The target is a four-helix bundle protein from the Parcubacteria group, possibly one domain of a longer sequence.

Target sequence: MSLAIEAAFQNKCYKKETLEKLRIKNSVLQNLLRTENELKIIEDKTYLRIAEQIMEISKMNNGWINYLTQKEP

Starting binder, a 72-residue minibinder: MDDDDDEERRISAKIAKPMSKALKDLLKELDISLRKLKKKGGKKPSKAERLSLRKLLLIKDIMEETDIAALP

In silico complex, binder last:
């Protein structure tokens, strides 16, 4: 089975599944960082900087998922 | 259809590429933070610091597997 045929078969469903997995992983990471900040393992500045990046990715991720959901039959 | 292909190119340019860059930047920031925790623990990392490093490394590895920039 060629990779080109496999990639063409891996369409919107594969992309949506990957984006859903990323959304979950971002949420887990955010919760972990929040816990570590509350336990004083990481500084407030470090937590806020990373949390902001996670939120930016989550917003773009949700936008892409919403687009793919609108295209479903 | 051509409309689907054009829309996918727009999504790639407007969402996928900035998101891939943002994800790479996040992973770099996580790596920097992990190195700082490791360096602080250079004298003798606490049990809490070791657990934090393990958890962050696990999440970083999992997020690297989900790198959407590698998707066609």
């Amino acid at each position: 089975m060629s990779l080109a045929i496999e990639a063409a078969f891996q369409n919107k469903c594969y992309k949506k599944e990957t984006l859903e997995k990323l959304r979950i992983k971002n949420s887990v990471l955010q919760n972990l960082l929040r816990t570590e900040n509350e336990l004083k393992i990481i500084e407030d500045k470090t937590y806020l900087r990373i949390a902001e990046q996670i939120m930016e990715i989550s917003k773009m991720n949700n936008g892409w998922i919403n687009y793919l959901t609108q295209k479903e039959p | 259809m051509d409309d689907d292909d054009d829309e996918e190119r727009r999504i790639s340019a407007k969402i996928a590429k900035p998101m891939s860059k943002a994800l790479k930047d996040l992973l770099k920031e996580l790596d920097i933070s992990l190195r700082k925790l490791k360096k602080k623990g250079g004298k003798k990392p606490s049990k809490a610091e070791r657990l934090s490093l393990r958890k962050l490394l696990l999440i970083k590895d999992i997020m690297e597997e989900t790198d959407i920039a590698a998707l066609p």

The site is a long, mostly greasy strip across the target's helices. One end holds target M60, W64 and Y67, the middle I50, I54 and I57 beside L22 and L29, and the far end L32, L33 and I41. Charge lines its edges: target K12, K15, K25 and R49 are positive, and E36 is negative. The binder lays two helices along this strip. In the starting design, helix 1 placed I11, I15, A16 and M19 near target W64, with L23, L26 and L30 further along. Helix 2 brought L56, I59, I62, M63 and T66 against target residues from L32 back to L22. Salt bridges joined binder E8 to target K15 and binder E29 to target R49. Both the structures and the outcomes described here were computed; none of the binding effects was measured in a laboratory.

The first variant, L30M/I59Q, was inferior by the score, and the starting design stayed the parent sequence. In the parent, L30 on helix 1 packed against target L29 and I50, while I59 on helix 2 packed against target L29. The variant had no reliable modelled pose, so its new contacts cannot be read. A plausible reason is that glutamine put a polar group where I59 had met a greasy leucine, though the L30M mutation may have contributed.

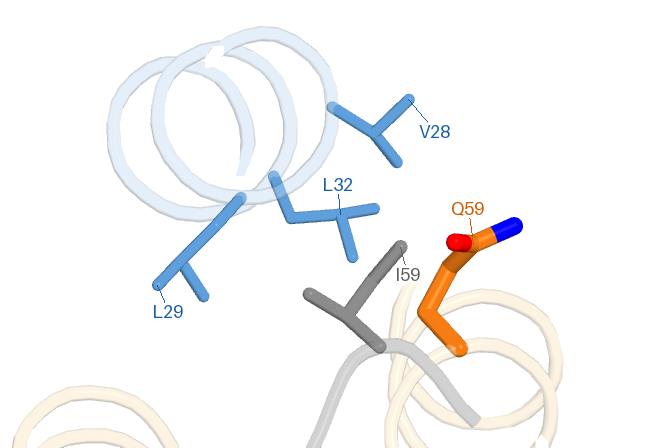
Close-up of I59Q with target residues V28, L29 and L32, showing the old side chain in gray, the new one in orange and the target in blue. Throughout, dashed lines are the polar contacts of just the one model drawn; the text counts only contacts that most of the models share.

E8K/M19V/L56I came next and was disfavored by the calculation, leaving the parent sequence as it was. Binder E8 had formed a salt bridge with target K15, M19 had reached target L22, I57, M60, N61 and W64, and L56 had packed on target L32 and E36. Again the model placed the variant without confidence. The lysine at position 8 would face target K15 with like charge, and valine is shorter than methionine; either could have hurt, and the three mutations cannot be separated.

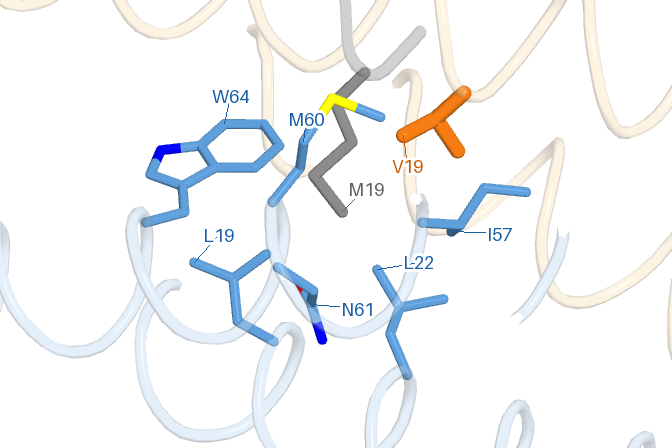
Close-up of M19V with target residues L19, L22, I57, M60, N61 and W64.

E7Q/E29L was expected to leave affinity about the same, so the parent sequence was kept. Position 7, near the start of helix 1, packed on target Y67 with either side chain. At position 29, leucine kept the packing against target R49 and I50 but gave up glutamate's salt bridge with R49. Binder L26 also gained contact with target L29. The retained packing may have offset the lost charge pair.

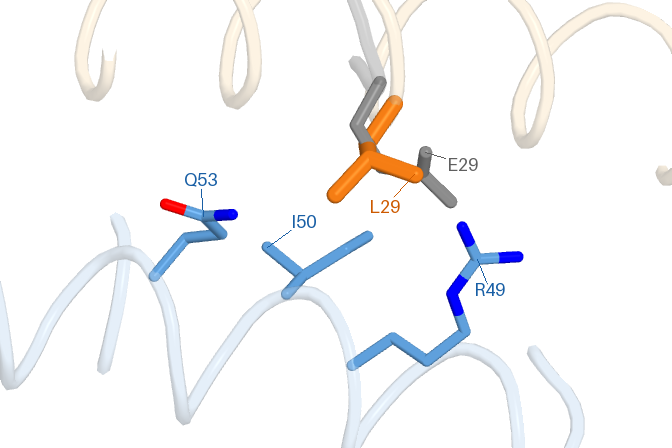
Close-up of E29L with target residues R49, I50 and Q53.

With E7D/A16S/L71E, the variant was inferior by the score, and the parent sequence did not change. Binder E7 had packed on target Y67, A16 in helix 1 on target W64, and L71 in the C-terminal loop on target T18. No trustworthy pose was obtained for the variant. The mutations shortened one side chain and made two others more polar, which may have weakened this end of the interface, but the blame cannot be divided.

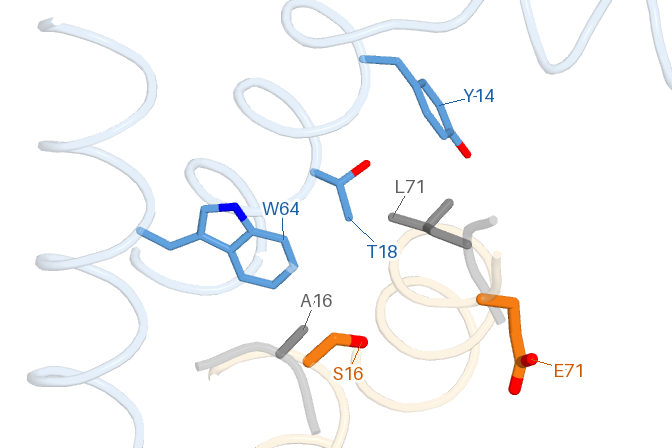
Close-up of L71E and A16S, laid onto the earlier design's pose, with target residues Y14, T18 and W64.

P18A/A48K/T66P was expected to reduce affinity and was not carried forward. Binder P18 had only light contact with target M60, and A48 only light contact with target I41, whereas T66 on helix 2 packed against target L22. The variant's pose was unreliable. Proline commonly disrupts a helix, so T66P is a reasonable suspect, without being proven the cause.

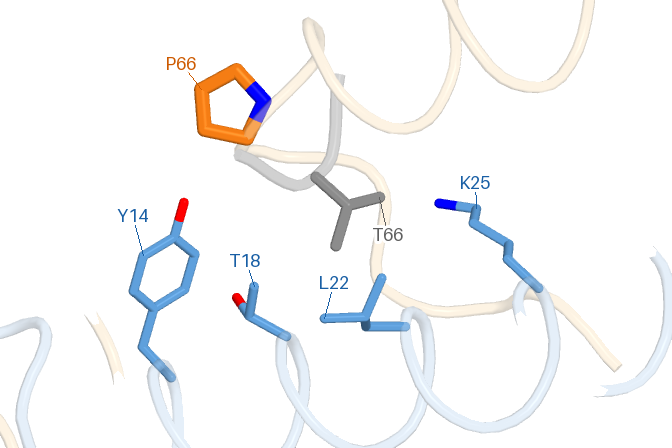
Close-up of T66P, laid onto the earlier design's pose, with target residues Y14, T18, L22 and K25.

The variant E7R/L26Y/I59R was disfavored by the calculation, and the same parent sequence remained. Binder L26 had packed on target I54 and I57, I59 on target L29, and E7 on target Y67. The variant's contacts could not be modelled with confidence. Arginine at position 59 would bring charge to a greasy contact, a likely penalty, but the other two mutations are confounded with it.

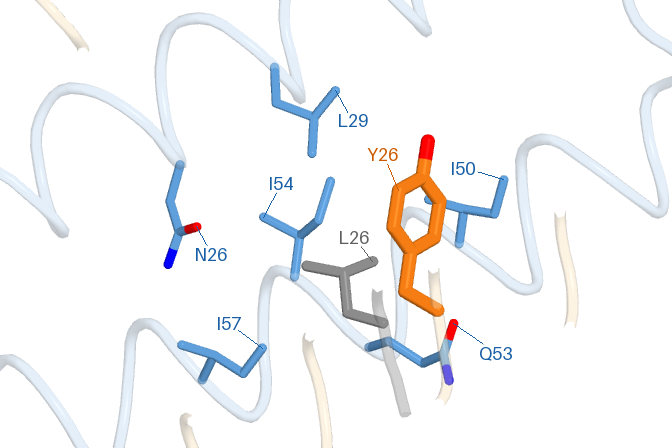
Close-up of L26Y, laid onto the earlier design's pose, with target residues N26, L29, I50, Q53, I54 and I57.

I11V/K55V was superior by the score and became the new parent sequence. On helix 1, V11 kept the contact with target Y67 but lost the one I11 had made with W64. On helix 2, K55 had only grazed target L32 and E36, and V55 packed against both. The binder's pose shifted: L30 gained target L33, L51 gained target L32 and T35, and L26 lost target I57. The likeliest benefit is a greasy side chain replacing a charged one beside target L32, although the pair was never split.

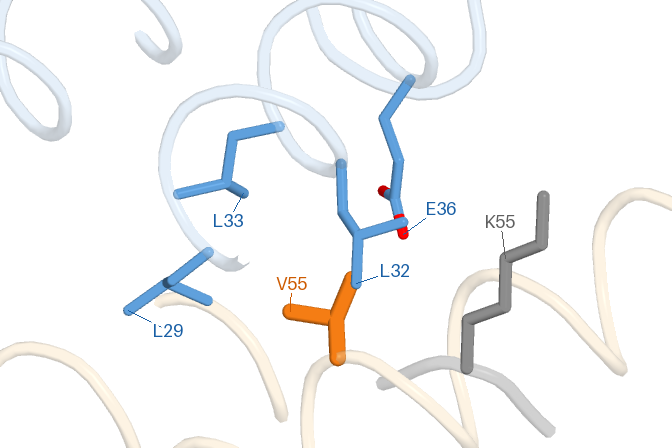
Close-up of K55V, with the old binder laid onto the new pose, and target residues L29, L32, L33 and E36.

L23Y/A69V was expected to enhance affinity and was carried forward as the parent sequence. Y23 on helix 1 kept L23's packing on target I57 and added a hydrogen bond to target N26. Near the end of helix 2, V69 kept the backbone hydrogen bond to target K15 and widened its packing from W64 alone to K15, T18, L19 and W64. Elsewhere, binder L37 lost target I41. Both mutations gained contacts, so the larger side chains plausibly helped, in shares that are unknown.

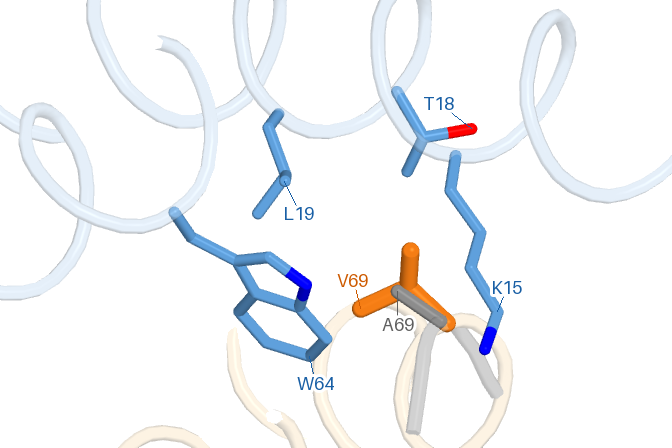
Close-up of A69V with target residues K15, T18, L19 and W64.

S12D/I62A/M63K was favored by the calculation and became the parent sequence in turn. Its contacts do not readily explain why. S12 had only brushed target K15 and W64, and D12 showed no steady contact. I62 had packed on target L22 and K25, while A62 only touched L22 lightly. Position 63 had no steady contact before or after. Binder L26 gained target Q53 and E29 gained target I50, but P18 lost target M60, L51 lost target T35, and S52 lost its hydrogen bond to target E36.

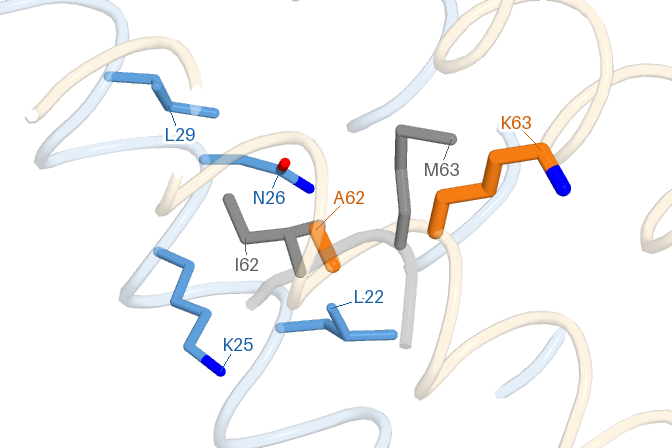
Close-up of I62A and M63K with target residues L22, K25, N26 and L29.

M19V/A62F was far inferior by the score, so the parent sequence stood. M19 had packed on target I57, M60, N61 and W64; V19 kept only M60. F62, by contrast, gained packing on target L22, K25 and L29. Binder D12 also picked up contacts with target K15 and W64, while V69 and L71 lost backbone hydrogen bonds to K15 and L58 lost target K25. The shorter side chain at position 19 probably cost more than the phenylalanine returned, though the bulk at position 62 may itself have been unwelcome.

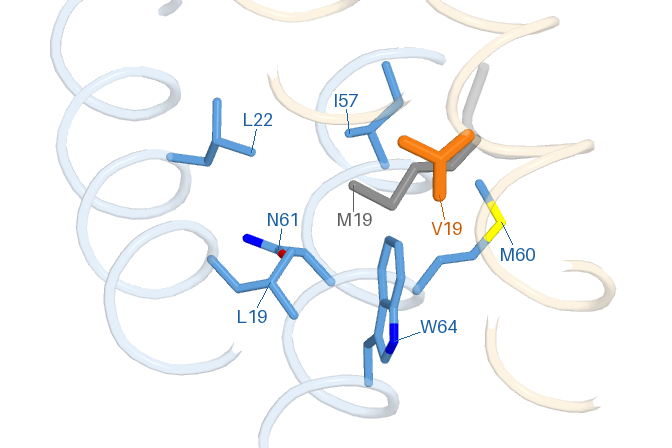
Close-up of M19V with target residues L19, L22, I57, M60, N61 and W64.

For E29D/A62L, the prediction was reduced affinity, and the parent sequence was retained. D29 still formed the salt bridge with target R49 but lost E29's packing on target I50, as might be expected from its shorter side chain. L62 gained packing on target L22 and K25, which did not rescue the variant. D12 again gained target K15 and W64, and the backbone hydrogen bonds from V69 and L71 to K15 were again lost.

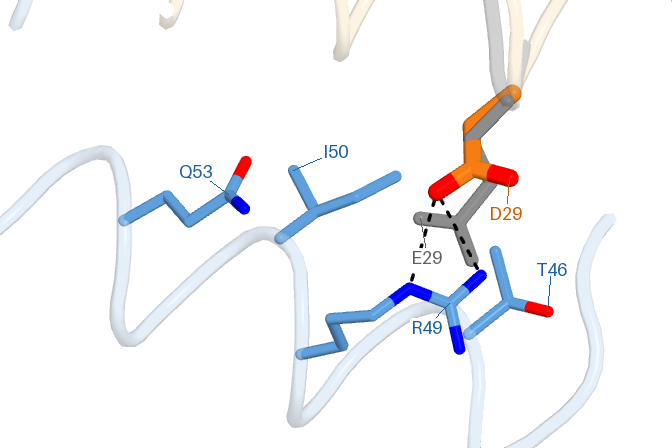
Close-up of E29D with target residues T46, R49, I50 and Q53.

P18A/T66V/P72N made almost no difference by the score, and the parent sequence was kept. A18, like P18, touched target M60 only lightly. T66 had packed on target W64, whereas V66 merely grazed L22 and W64. At the C-terminus, N72 made a backbone hydrogen bond to target N11. Binder E8 and D12 gained salt bridges with target K12 and K15, while I15 lost M60 and M19 lost I57. Such gains and losses may simply have balanced.

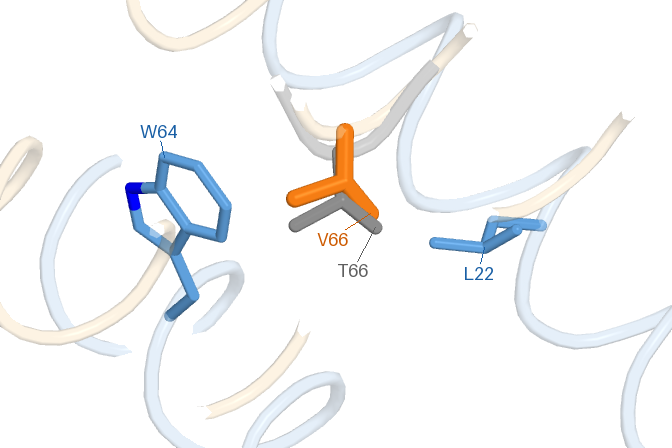
Close-up of T66V with target residues L22 and W64.

The L51D/V55L variant was disfavored by the calculation, and the parent sequence remained in place. L51 on helix 2 had packed on target L32 and E36; D51 barely met E36. L55 still packed well, on target L32 and E36 where V55 had met L32 and L33. The probable fault is aspartate, which swaps a greasy contact for a negative charge near the negative E36, although V55L was not tested apart from it.

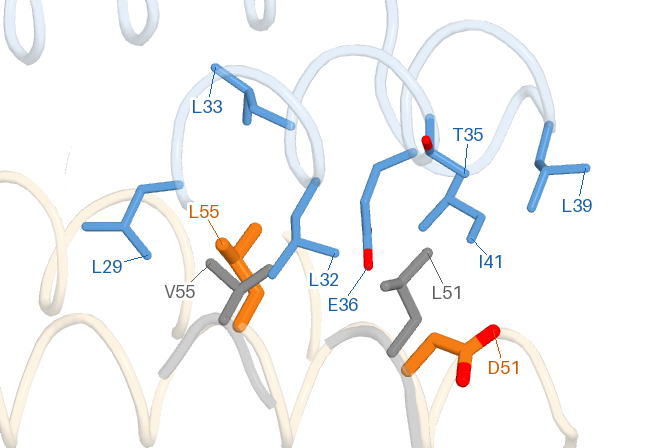
Close-up of V55L and L51D with target residues L29, L32, L33, T35, E36, L39 and I41.

S33I/E65T was superior by the score and replaced the parent sequence. On helix 1, S33 had no steady target contact, and I33 packed on target I42. On helix 2, T65 kept E65's packing on target L22 but gave up T18 and the salt bridge with K25. D12 now bridged target K15 and contacted W64, while M19 lost I57 and L30 lost I50. The new greasy contact at I42 may account for the gain; D12's contacts are weaker evidence, because they also appeared in disfavored variants.

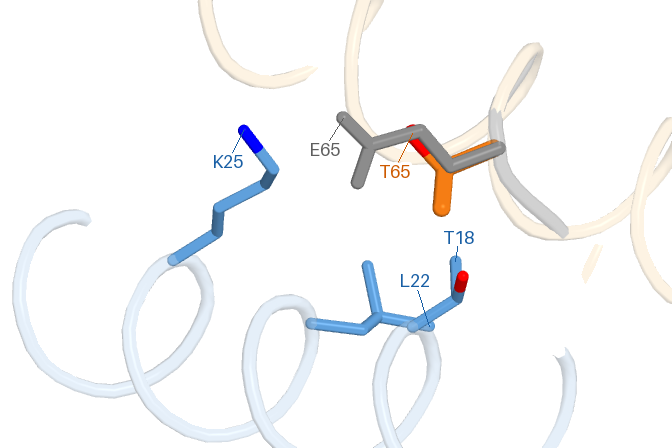
Close-up of E65T with target residues T18, L22 and K25.

P18A/K38T/A70G was expected to bind about as well as its parent sequence, which was kept. P18 had packed on target M60, and A18 only touched it. Position 38 had no steady contact with either residue, and position 70 stayed lightly against target W64. L30 regained target I50, while T65 lost L22. The modest contact changes are consistent with the flat result.

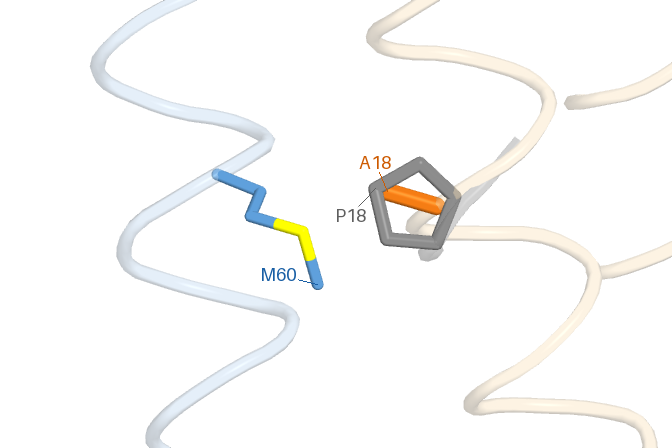
Close-up of P18A with target residue M60.

A16G/L30D was strongly disfavored by the calculation and was not carried forward. A16 had packed on target W64, and L30 had lain lightly against target I50. The variant had no dependable pose. Glycine removes the small side chain at W64, and aspartate places a charge near a greasy isoleucine; either or both may explain the large loss.

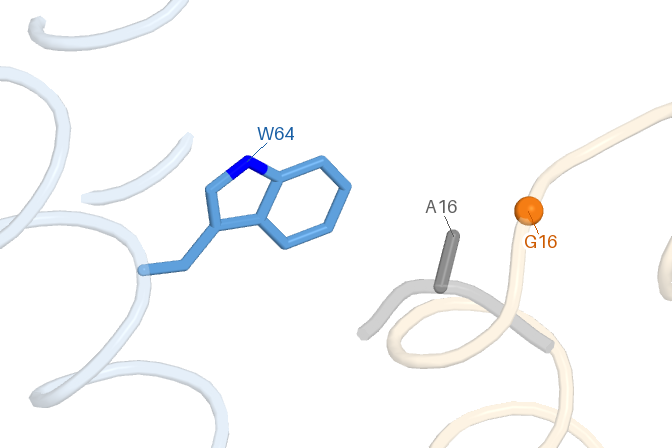
Close-up of A16G, laid onto the earlier design's pose, with target residue W64.

E8L/M19G was expected to reduce affinity greatly, and the parent sequence held. E8 had touched target K12, K15, Y67 and L68 lightly, while M19 had packed on M60, N61 and W64. The variant could not be placed reliably. Glycine leaves no side chain to fill the space against those three residues, the more probable cause, though losing the negative charge at position 8 may have added to it.

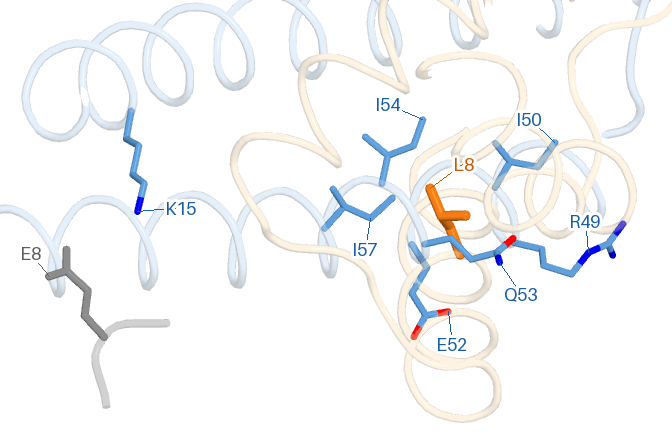
Close-up of E8L, laid onto the earlier design's pose, with target residues K15, R49, I50, E52, Q53, I54 and I57.

The best design overall is therefore the S33I/E65T variant, which also carries I11V, K55V, L23Y, A69V, S12D, I62A and M63K. By the score it is far superior to the starting design, and its modelled interface is confident.

Final binder: MDDDDDEERRVDAKIAKPMSKAYKDLLKELDIILRKLKKKGGKKPSKAERLSLRVLLLIKDAKETTDIVALP

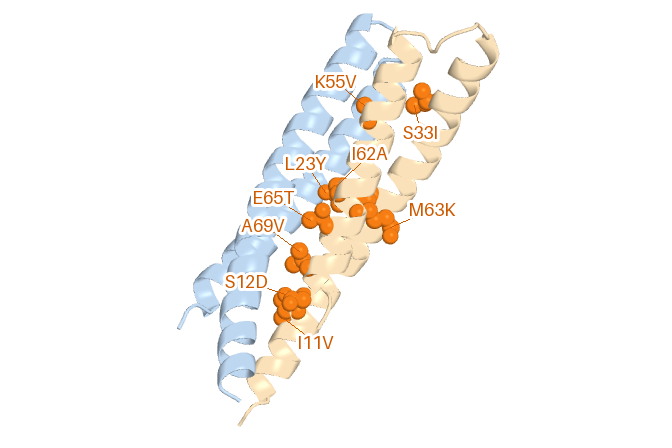
The whole final complex, with the target in pale blue, the binder in pale orange and the side chains that differ from the start as orange spheres.

Taken together, the predictions favor a binder that fills the target's greasy strip and keeps its charges at the edges. Near target M60 and W64, they favor methionine at position 19: both variants with valine and the one with glycine lost ground, always alongside other mutations. Small A16 suits W64, since serine and glycine each appeared in disfavored variants. Position 18 is forgiving, with alanine matching proline in two mixed variants.

Along the middle, position 23 favors tyrosine, which can pack on target I57 and hydrogen bond to N26. Position 59 should stay greasy against L29. Position 29 suits glutamate, which pairs with target R49 and packs on I50; leucine was tolerated in one mixed variant, while the shorter aspartate was not favored. At the far end, greasy residues at 51 and 55 suit target L32, and isoleucine at 33 can reach I42.

Near target K15, valine at position 69 adds packing, and acidic residues at positions 8 and 12 match the positive charge, although their separate value is unproven. What to avoid is polar or charged side chains facing the greasy strip, proline within helix 2, and trimming at position 19. More contact is not a sufficient guide either: larger residues at position 62 gained packing in variants that still fared worse than the one with alanine.